# A nanobody against the phosphocarrier protein HPr

The surface covered by this nanobody is a mostly helical face of HPr, a phosphocarrier protein from an unclassified member of Candidatus Omnitrophota, where nonpolar side chains lie among charged ones. All structures and binding outcomes here are predictions from modeled complexes, not measurements.

The target sequence, possibly one domain of the protein: MDSSTLVGMVVEHAETTQAKRSITVPCRLGMHLRVAALVVTMARNFQSDIQLCSNRLCVSAKSMLGMLELAAVRGKRLSLVARGADADRAVQVIADLFESKDVLCKGELTDEEVVDGHA

The starting nanobody: QVKLEESGGGLVQAGGSLRLSCAASGRTFGIIRMGWFRQTPGKERELVAAIDILDGDTHYADSVKGRFTISRDNAKSTVYLQMNSLKPEDTAVYYCAAKEIKSTYSYWGPGTQVTVSS

Modelled complex:
Amino acid sequence: MDSSTLVGMVVEHAETTQAKRSITVPCRLGMHLRVAALVVTMARNFQSDIQLCSNRLCVSAKSMLGMLELAAVRGKRLSLVARGADADRAVQVIADLFESKDVLCKGELTDEEVVDGHA
Amino acid sequence: QVKLEESGGGLVQAGGSLRLSCAASGRTFGIIRMGWFRQTPGKERELVAAIDILDGDTHYADSVKGRFTISRDNAKSTVYLQMNSLKPEDTAVYYCAAKEIKSTYSYWGPGTQVTVSS
Repeated sequence: MDSSTLVGMVVEHAETTQAKRSITVPCRLGMHLRVAALVVTMARNFQSDIQLCSNRLCVSAKSMLGMLELAAVRGKRLSLVARGADADRAVQVIADLFESKDVLCKGELTDEEVVDGHA
Repeated sequence: QVKLEESGGGLVQAGGSLRLSCAASGRTFGIIRMGWFRQTPGKERELVAAIDILDGDTHYADSVKGRFTISRDNAKSTVYLQMNSLKPEDTAVYYCAAKEIKSTYSYWGPGTQVTVSS
């Protein structure tokens, strides 16, 4: 079952690089248009295939449509997976981006700046 | 490894203009901000201008706002500093610098001298 199912993937070789890391969506407004665009822009710098997975839904981090289809909200845990020659570096850089709220969520109102009646 | 190299420095009279260029080479894919610092004799190095690589936002020291413009070409390999209305106090060694996510500026060019005479 395993030999032909991996033909289209580089993982068939013993030295195929794969990297995986858990990340959490940090932005108050979730994975909206600007956040998705920043992730896509960074991800496209890498040769590796890069995915973000929410439960069973996996999307390419290089696809704007895919990123928006995740509909990930603040605090949602996602699995970041990369496969390719630069997979380790890709996972590190993108995980660091998700950990850098001041970069990824720039321009959002803070919780202290939000005026609402939702209690 | 990222390598930065400045060009365009020199001697100019007050009120004149110069354009500095910074060419970046190597593994640049982790860089999120590039900028220009300057250092005058007897003072600490100070940020002059920076540009965020992901969204193009620019940042300026108050002392150069309205006179200096940072920009980047679409190929993402070169950052420019257009310096207009130069003053003698702009005289300094100008350094191109770049930073990765979650780090300080860790890549630096060798610097280029800008001298503004009165």

Numbering is sequential along each chain and follows no antibody scheme. In the binder's CDR1 loop, Phe29 lies against target Asn45, Phe46 and Arg89. In CDR2, Leu54 meets target Met42, while Asp52, Asp55 and Asp57 form salt bridges with target Lys106, and Asp55 also reaches Arg34. In CDR3, Glu100 pairs with target Arg89, Ile101 rests on target Asp96 and Leu97, and Lys102 pairs with target Asp96 and Glu99. Every substitution is made in the binder, and each variant is compared with the parent sequence, the best design up to that point.

1. Once I32N, D55T and I101L are made, binding is expected to decrease sharply relative to the parent sequence. The variant has no reliably modeled position on the target. Ile32 had only grazed target Met42 and Val103, and leucine keeps position 101 nonpolar, but threonine removes the charge that paired with target Arg34 and Lys106. That loss is a plausible cause, though not an isolated one.

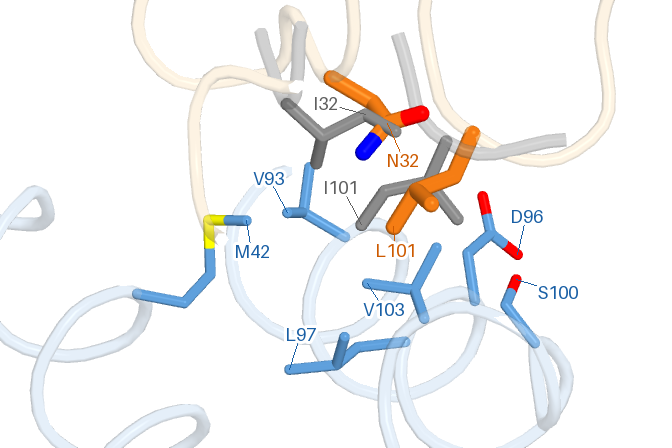
Binder substitutions I101L and I32N near target Met42, Leu97 and Val103, with old side chains gray, new ones orange and target residues blue. Here and below, any dashes link polar atoms that lie close in one sampled model; a bond that most other predictions lack is treated as absent in the text.

2. With G30Y, D55S and I101L, the binder is predicted to hold the target far less firmly. Again the complex cannot be modeled with confidence. Tyrosine adds a large ring where CDR1's Gly30 brushed target Arg89 and Val93, and serine cannot supply Asp55's charge. I101L also recurs, so it remains a possible contributor.

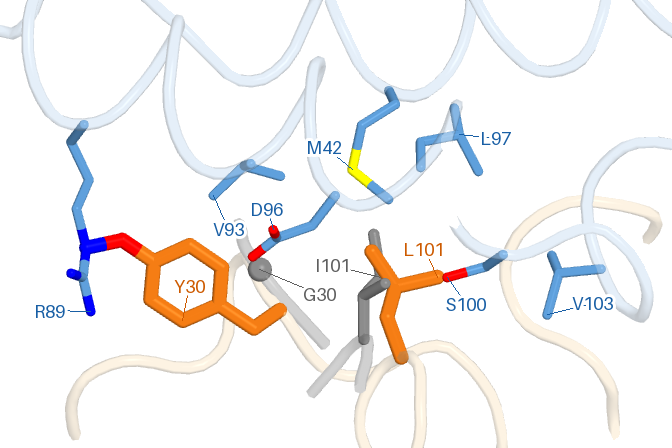
Binder substitutions I101L and G30Y near target Arg89, Val93 and Leu97.

3. Introduce L54P and D55Y, and the prediction is a steep decline in binding. No dependable arrangement of the chains emerges. Proline constrains the CDR2 backbone and removes the leucine that covered target Met42, while tyrosine offers no charge to target Arg34 and Lys106. Either could explain the result.

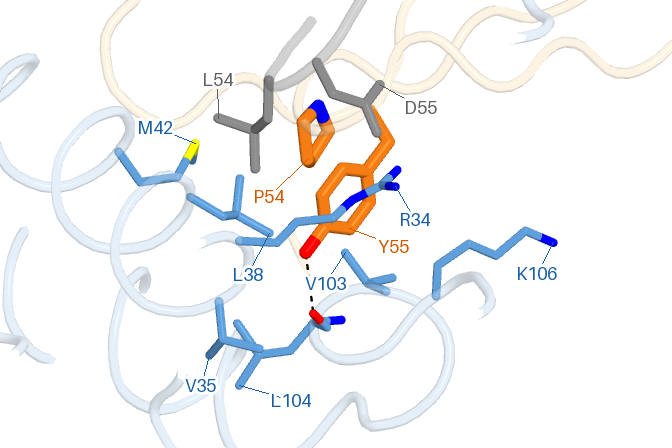
Binder substitutions D55Y and L54P near target Arg34, Met42 and Lys106.

4. For the variant with F29A and M34V, predicted affinity is higher than that of the parent sequence. Ala29 gives up the phenylalanine's contact with target Arg89, stays against Asn45 and Phe46, and gains a backbone hydrogen bond to Asn45. A smaller side chain may let CDR1 settle closer. Binder residue 34 has no lasting contact with the target as methionine or valine, but could act through the fold. Both substitutions are carried forward.

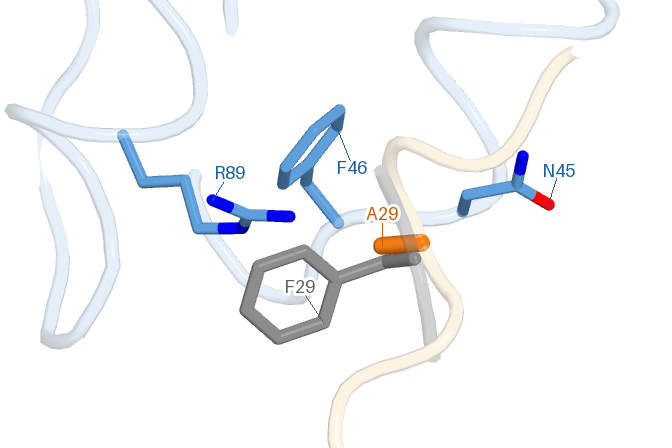
Binder substitution F29A beside target Asn45, Phe46 and Arg89.

5. When L54I, D55Q and I101F are combined, binding is expected to fall well below that of the parent sequence. The binder's placement becomes uncertain. In the parent, Leu54 lies against target Thr41 and Met42, and Ile101 against target Asp96, Leu97 and Ser100. Both sites stay nonpolar but change shape, while neutral glutamine cannot reproduce Asp55's salt bridges.

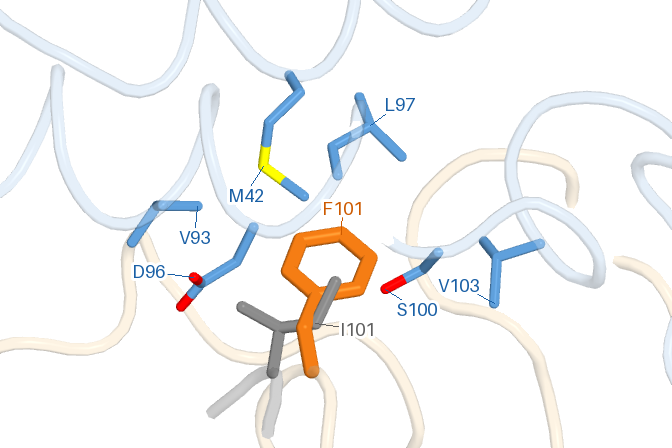
Binder substitution I101F near target Asp96, Leu97 and Ser100.

6. With A29L and D57G, the modeled binder holds the target much less firmly. Leu29 still touches target Asn45 and Phe46 but loses the backbone hydrogen bond, and Gly57 gives up both the packing and the salt bridge with target Lys106. CDR1 and CDR2 each lose a polar interaction, so either may be responsible.

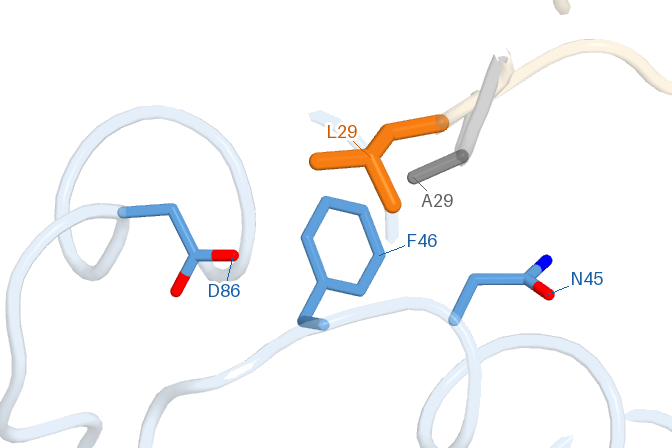
Binder substitution A29L near target Asn45, Phe46 and Asp86.

7. Introducing A29V and D57Y gives a large predicted decline in binding. The binder shifts on the target. Val29 stays against target Asn45 and Phe46, but its backbone now bonds to Arg89 instead of Asn45. Tyr57 only skims target Lys106, and Leu54 leaves target Thr41. The new hydrogen bond apparently cannot offset these losses.

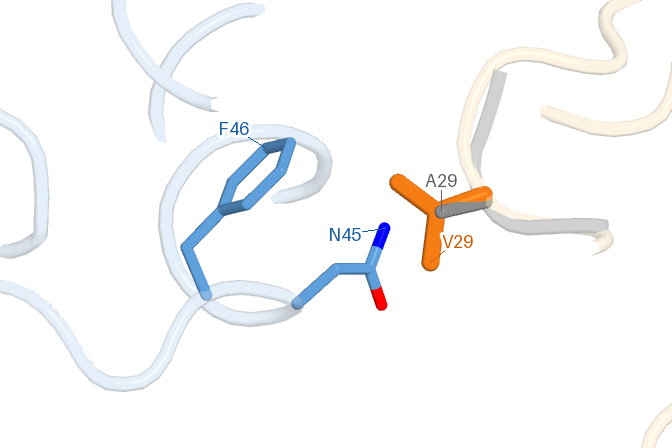
Binder substitution A29V beside target Asn45 and Phe46, with the old binder laid onto the new pose.

8. The variant with G30S and K102S appears, by prediction, to have lower affinity than the parent sequence. Ser30 gains a hydrogen bond to target Arg89 and contact with Val93, although Ala29 no longer lies against target Asn45. In CDR3, short, neutral Ser102 hardly reaches target Asp96 and loses the lysine's salt bridges to Asp96 and Glu99. This acidic patch probably favors a long, positive partner.

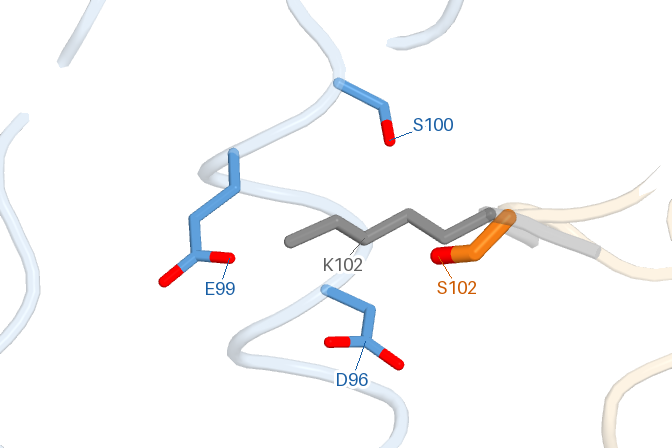
Binder substitution K102S near target Asp96, Glu99 and Ser100.

9. Once G30R, I32D and E100D are in place, binding is expected to decrease greatly. There is no trustworthy complex to inspect. Arginine at position 30 would bring like charge toward target Arg89, aspartate at 32 would face nonpolar target Met42 and Val103, and shortening binder Glu100 could strain its salt bridge to Arg89.

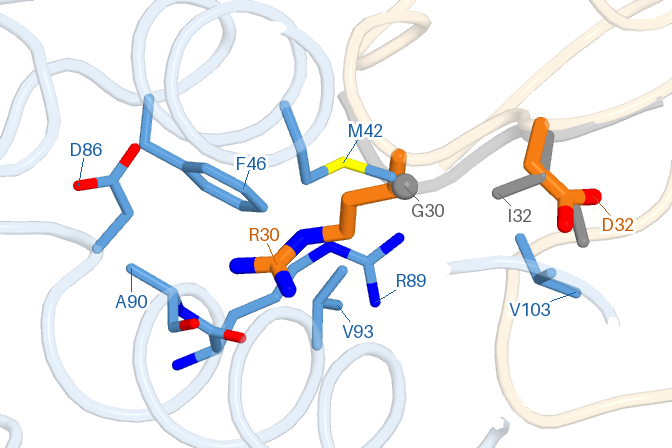
Binder substitutions G30R and I32D near target Met42, Arg89 and Val103, with the variant laid onto the earlier design's pose.

10. With I53L and I101V, the binder is predicted to hold the target more firmly. In CDR2, Leu53 lightly touches target Thr41, where isoleucine had no stable contact. In CDR3, the smaller Val101 keeps target Asp96 and Leu97 but releases Ser100, and elsewhere Ile32 settles against target Val103. A subtly better nonpolar fit is a reasonable inference, though neither substitution is tested alone. Both join the parent sequence.

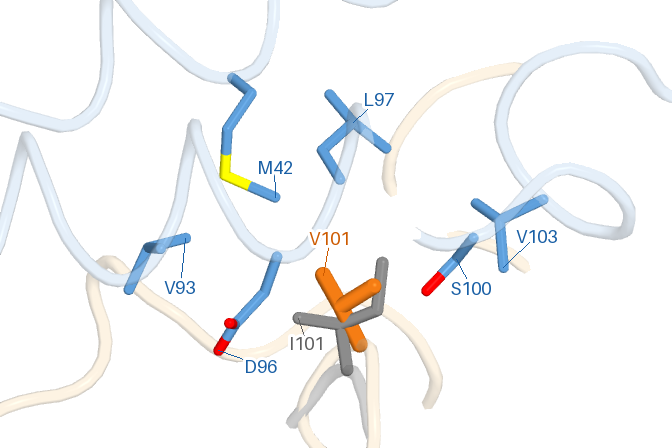
Binder substitution I101V near target Asp96, Leu97 and Ser100.

11. Introduce L54R and K102A, and what follows is a severe decline in predicted binding. The model finds no convincing way to seat the binder. Arginine puts a charge where Leu54 covered target Thr41 and Met42, and alanine removes the lysine that lay along target Asp96 and paired with Glu99. Both sites probably lose chemistry that suited them.

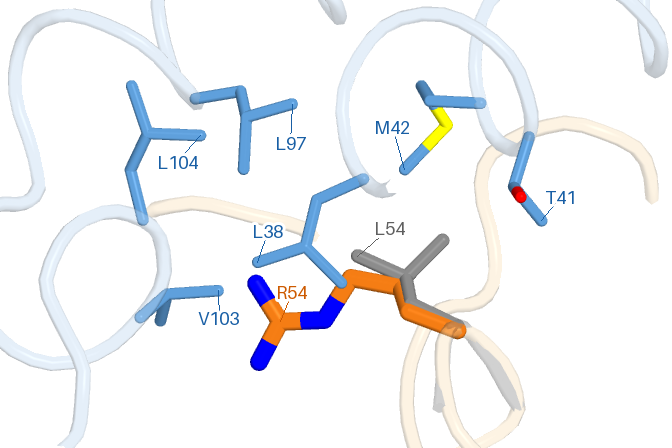
Binder substitution L54R near target Leu38, Thr41 and Met42, with the variant laid onto the earlier design's pose.

12. Compared with the parent sequence, the variant with D52K and L53V has a much lower computed affinity. Lys52 loses the salt bridge to target Lys106 and lies against Glu108 instead, while Val53 no longer reaches target Thr41. The binder moves, and Asp55 also parts from Lys106. Reversing one charge seems to unsettle the acidic cluster of CDR2.

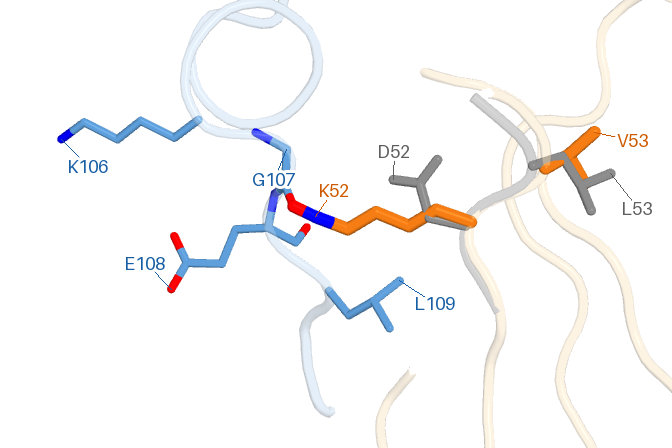
Binder substitutions D52K and L53V near target Lys106 and Glu108, with the old binder laid onto the new pose.

13. Once R27E, I32Y and S106D are made, binding is expected to increase relative to the parent sequence. CDR1's Arg27 had sat close to target Arg89, and glutamate removes that likely repulsion without forming a lasting contact. Tyr32 keeps target Val103 but gives up Met42. Binder residue 106, in CDR3, has no steady partner before or after. Charge relief is a plausible explanation, but the effects cannot be separated, and all three substitutions are carried forward.

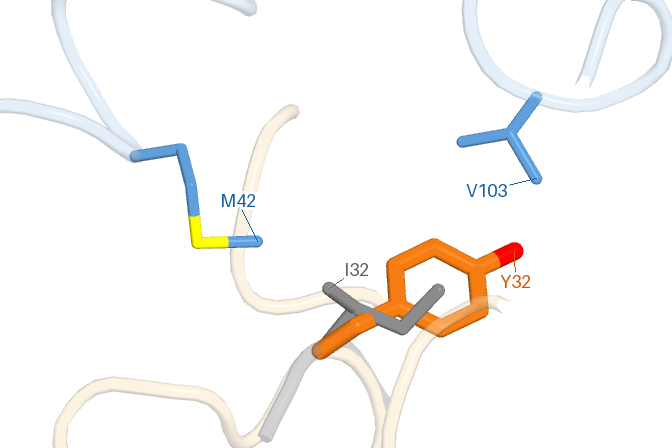
Binder substitution I32Y near target Met42 and Val103.

14. With D55I and V101M, the binder's predicted hold on the target is far weaker. Nonpolar contact actually grows: Ile55 meets target Leu38, Leu54 adds target Leu38 and Leu97, and Met101 spreads beyond target Leu97 to Asp96, Ser100 and Val103. However, Asp55's salt bridges to target Arg34 and Lys106 vanish, as does Asp52's to Lys106. Extra packing appears to be a poor exchange for charge pairing here.

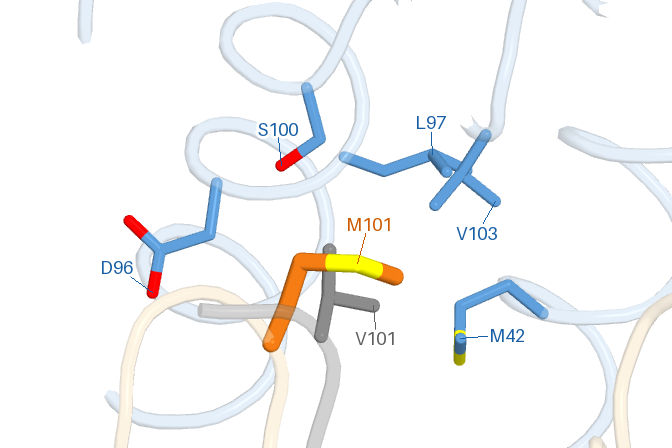
Binder substitution V101M near target Asp96, Leu97, Ser100 and Val103.

15. Introducing Y32F and L54I brings a decline in predicted binding. Phe32 touches target Val103 as tyrosine did, and Ile54 keeps target Thr41 and Met42 while adding Leu38. The contacts do not explain the decline. The missing hydroxyl or the altered branching may matter.

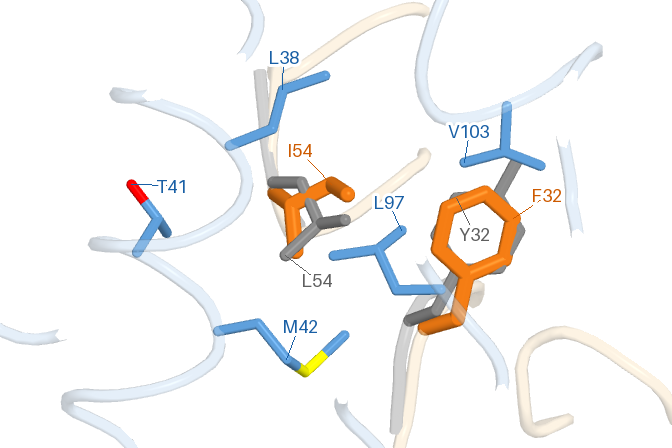
Binder substitutions L54I and Y32F near target Leu38, Thr41, Met42 and Val103.

16. The modeled affinity of the variant with Y32R and D57N is lower than that of the parent sequence. Arg32 still lies against target Val103, but Asn57, similar to aspartate in shape though uncharged, only grazes target Lys106. As the binder shifts, Asp52 loses Lys106 too, and Leu54 leaves target Thr41. This suggests that the CDR2 aspartates support one another, though Arg32 may share in the effect.

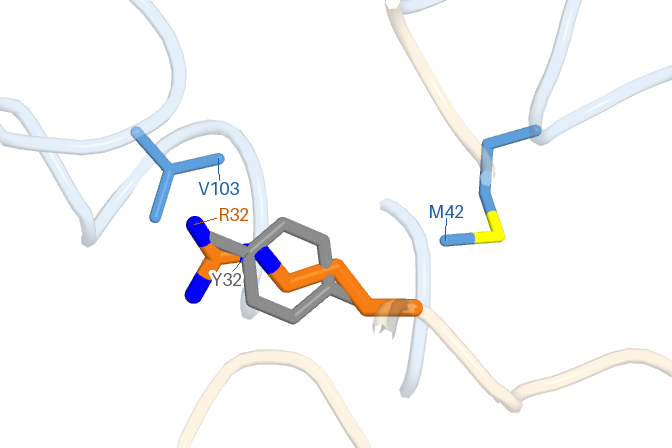
Binder substitution Y32R near target Met42 and Val103.

17. When A29P, Y32I and T104G are combined, binding is expected to drop far below that of the parent sequence. Pro29 preserves the contacts with target Asn45 and Phe46, including the backbone hydrogen bond, and Ile32 keeps target Val103. CDR3 position 104 makes no persistent contact either way. The contacts leave the loss unexplained, but proline and glycine could both alter the conformations these loops prefer.

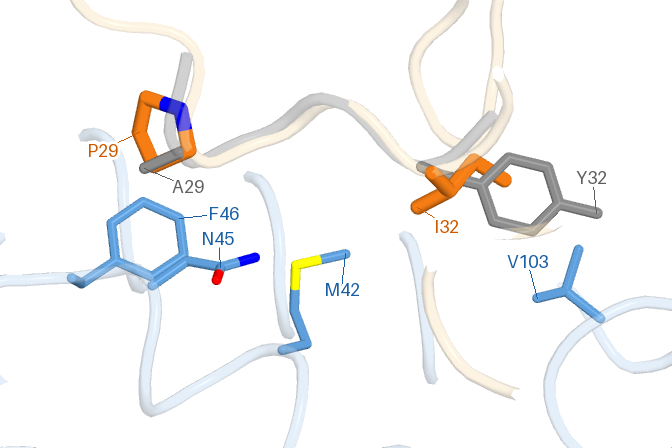
Binder substitutions A29P and Y32I near target Asn45, Phe46 and Val103.

18. With D52A and L54Y, the binder is predicted to hold the target much less firmly. Ala52 cannot pair with target Lys106. The larger Tyr54 keeps target Thr41 and Met42, reaches Leu38 and hydrogen-bonds to Asn45, while Ala29 loses its backbone bond to that same asparagine. Tyrosine may therefore displace an existing interaction as it adds its own.

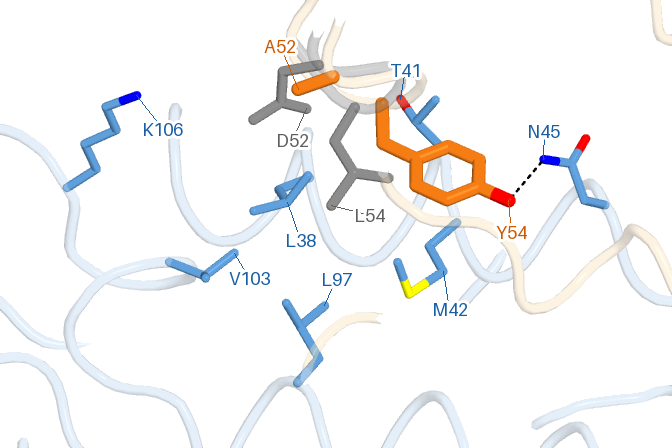
Binder substitutions L54Y and D52A near target Thr41, Met42, Asn45 and Lys106.

19. Introduce A29P and L53I, and the prediction is a large decline in binding. Pro29 again keeps alanine's interactions with target Asn45 and Phe46, and Ile53 loses only a light touch on target Thr41. So small a change in contacts hardly accounts for the outcome. Both variants containing Pro29 fare poorly, which points toward backbone restriction without proving it.

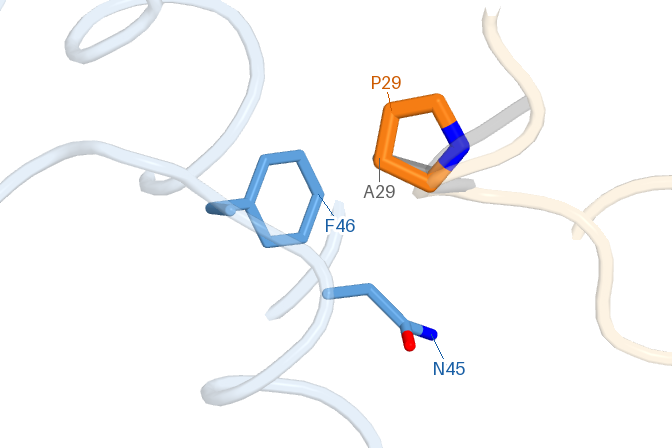
Binder substitution A29P beside target Asn45 and Phe46.

The best design overall is variant 13, which carries R27E, F29A, I32Y, M34V, I53L, I101V and S106D. Its interface is modeled with confidence, and its predicted binding is far better than that of the starting nanobody.

Its sequence is: QVKLEESGGGLVQAGGSLRLSCAASGETAGIYRVGWFRQTPGKERELVAAIDLLDGDTHYADSVKGRFTISRDNAKSTVYLQMNSLKPEDTAVYYCAAKEVKSTYDYWGPGTQVTVSS

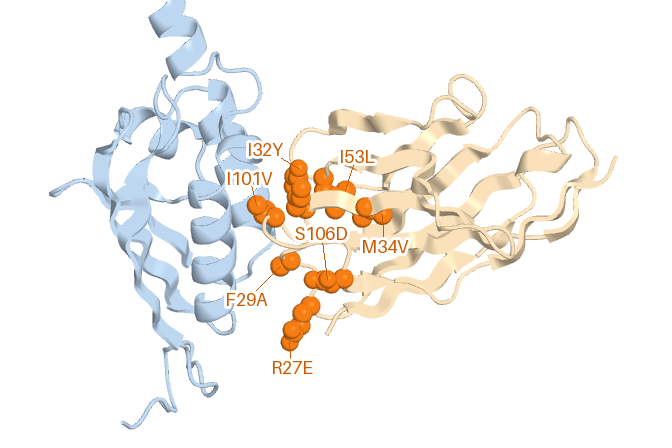
The final complex, with the target pale blue, the binder pale orange and side chains that differ from the start shown as orange spheres.

Because substitutions always come in groups, the preferences at single positions are inferences. The predictions most consistently favor aspartates at binder positions 52, 55 and 57, facing target Lys106 and, for Asp55, Arg34. Every variant that replaces one fares worse. They also favor a long, positive Lys102 beside target Asp96 and Glu99, and an acidic Glu100 opposite target Arg89, with no positive binder residue near that arginine.

Around these charges, the predictions favor fit over bulk: a small Ala29 whose backbone bonds to target Asn45, Leu54 against target Thr41 and Met42, Leu53 beside it, a compact Val101 on target Leu97, and Tyr32 on target Val103. They disfavor proline at positions 29 and 54, charged residues facing the nonpolar patch, and extra packing gained at the cost of salt bridges.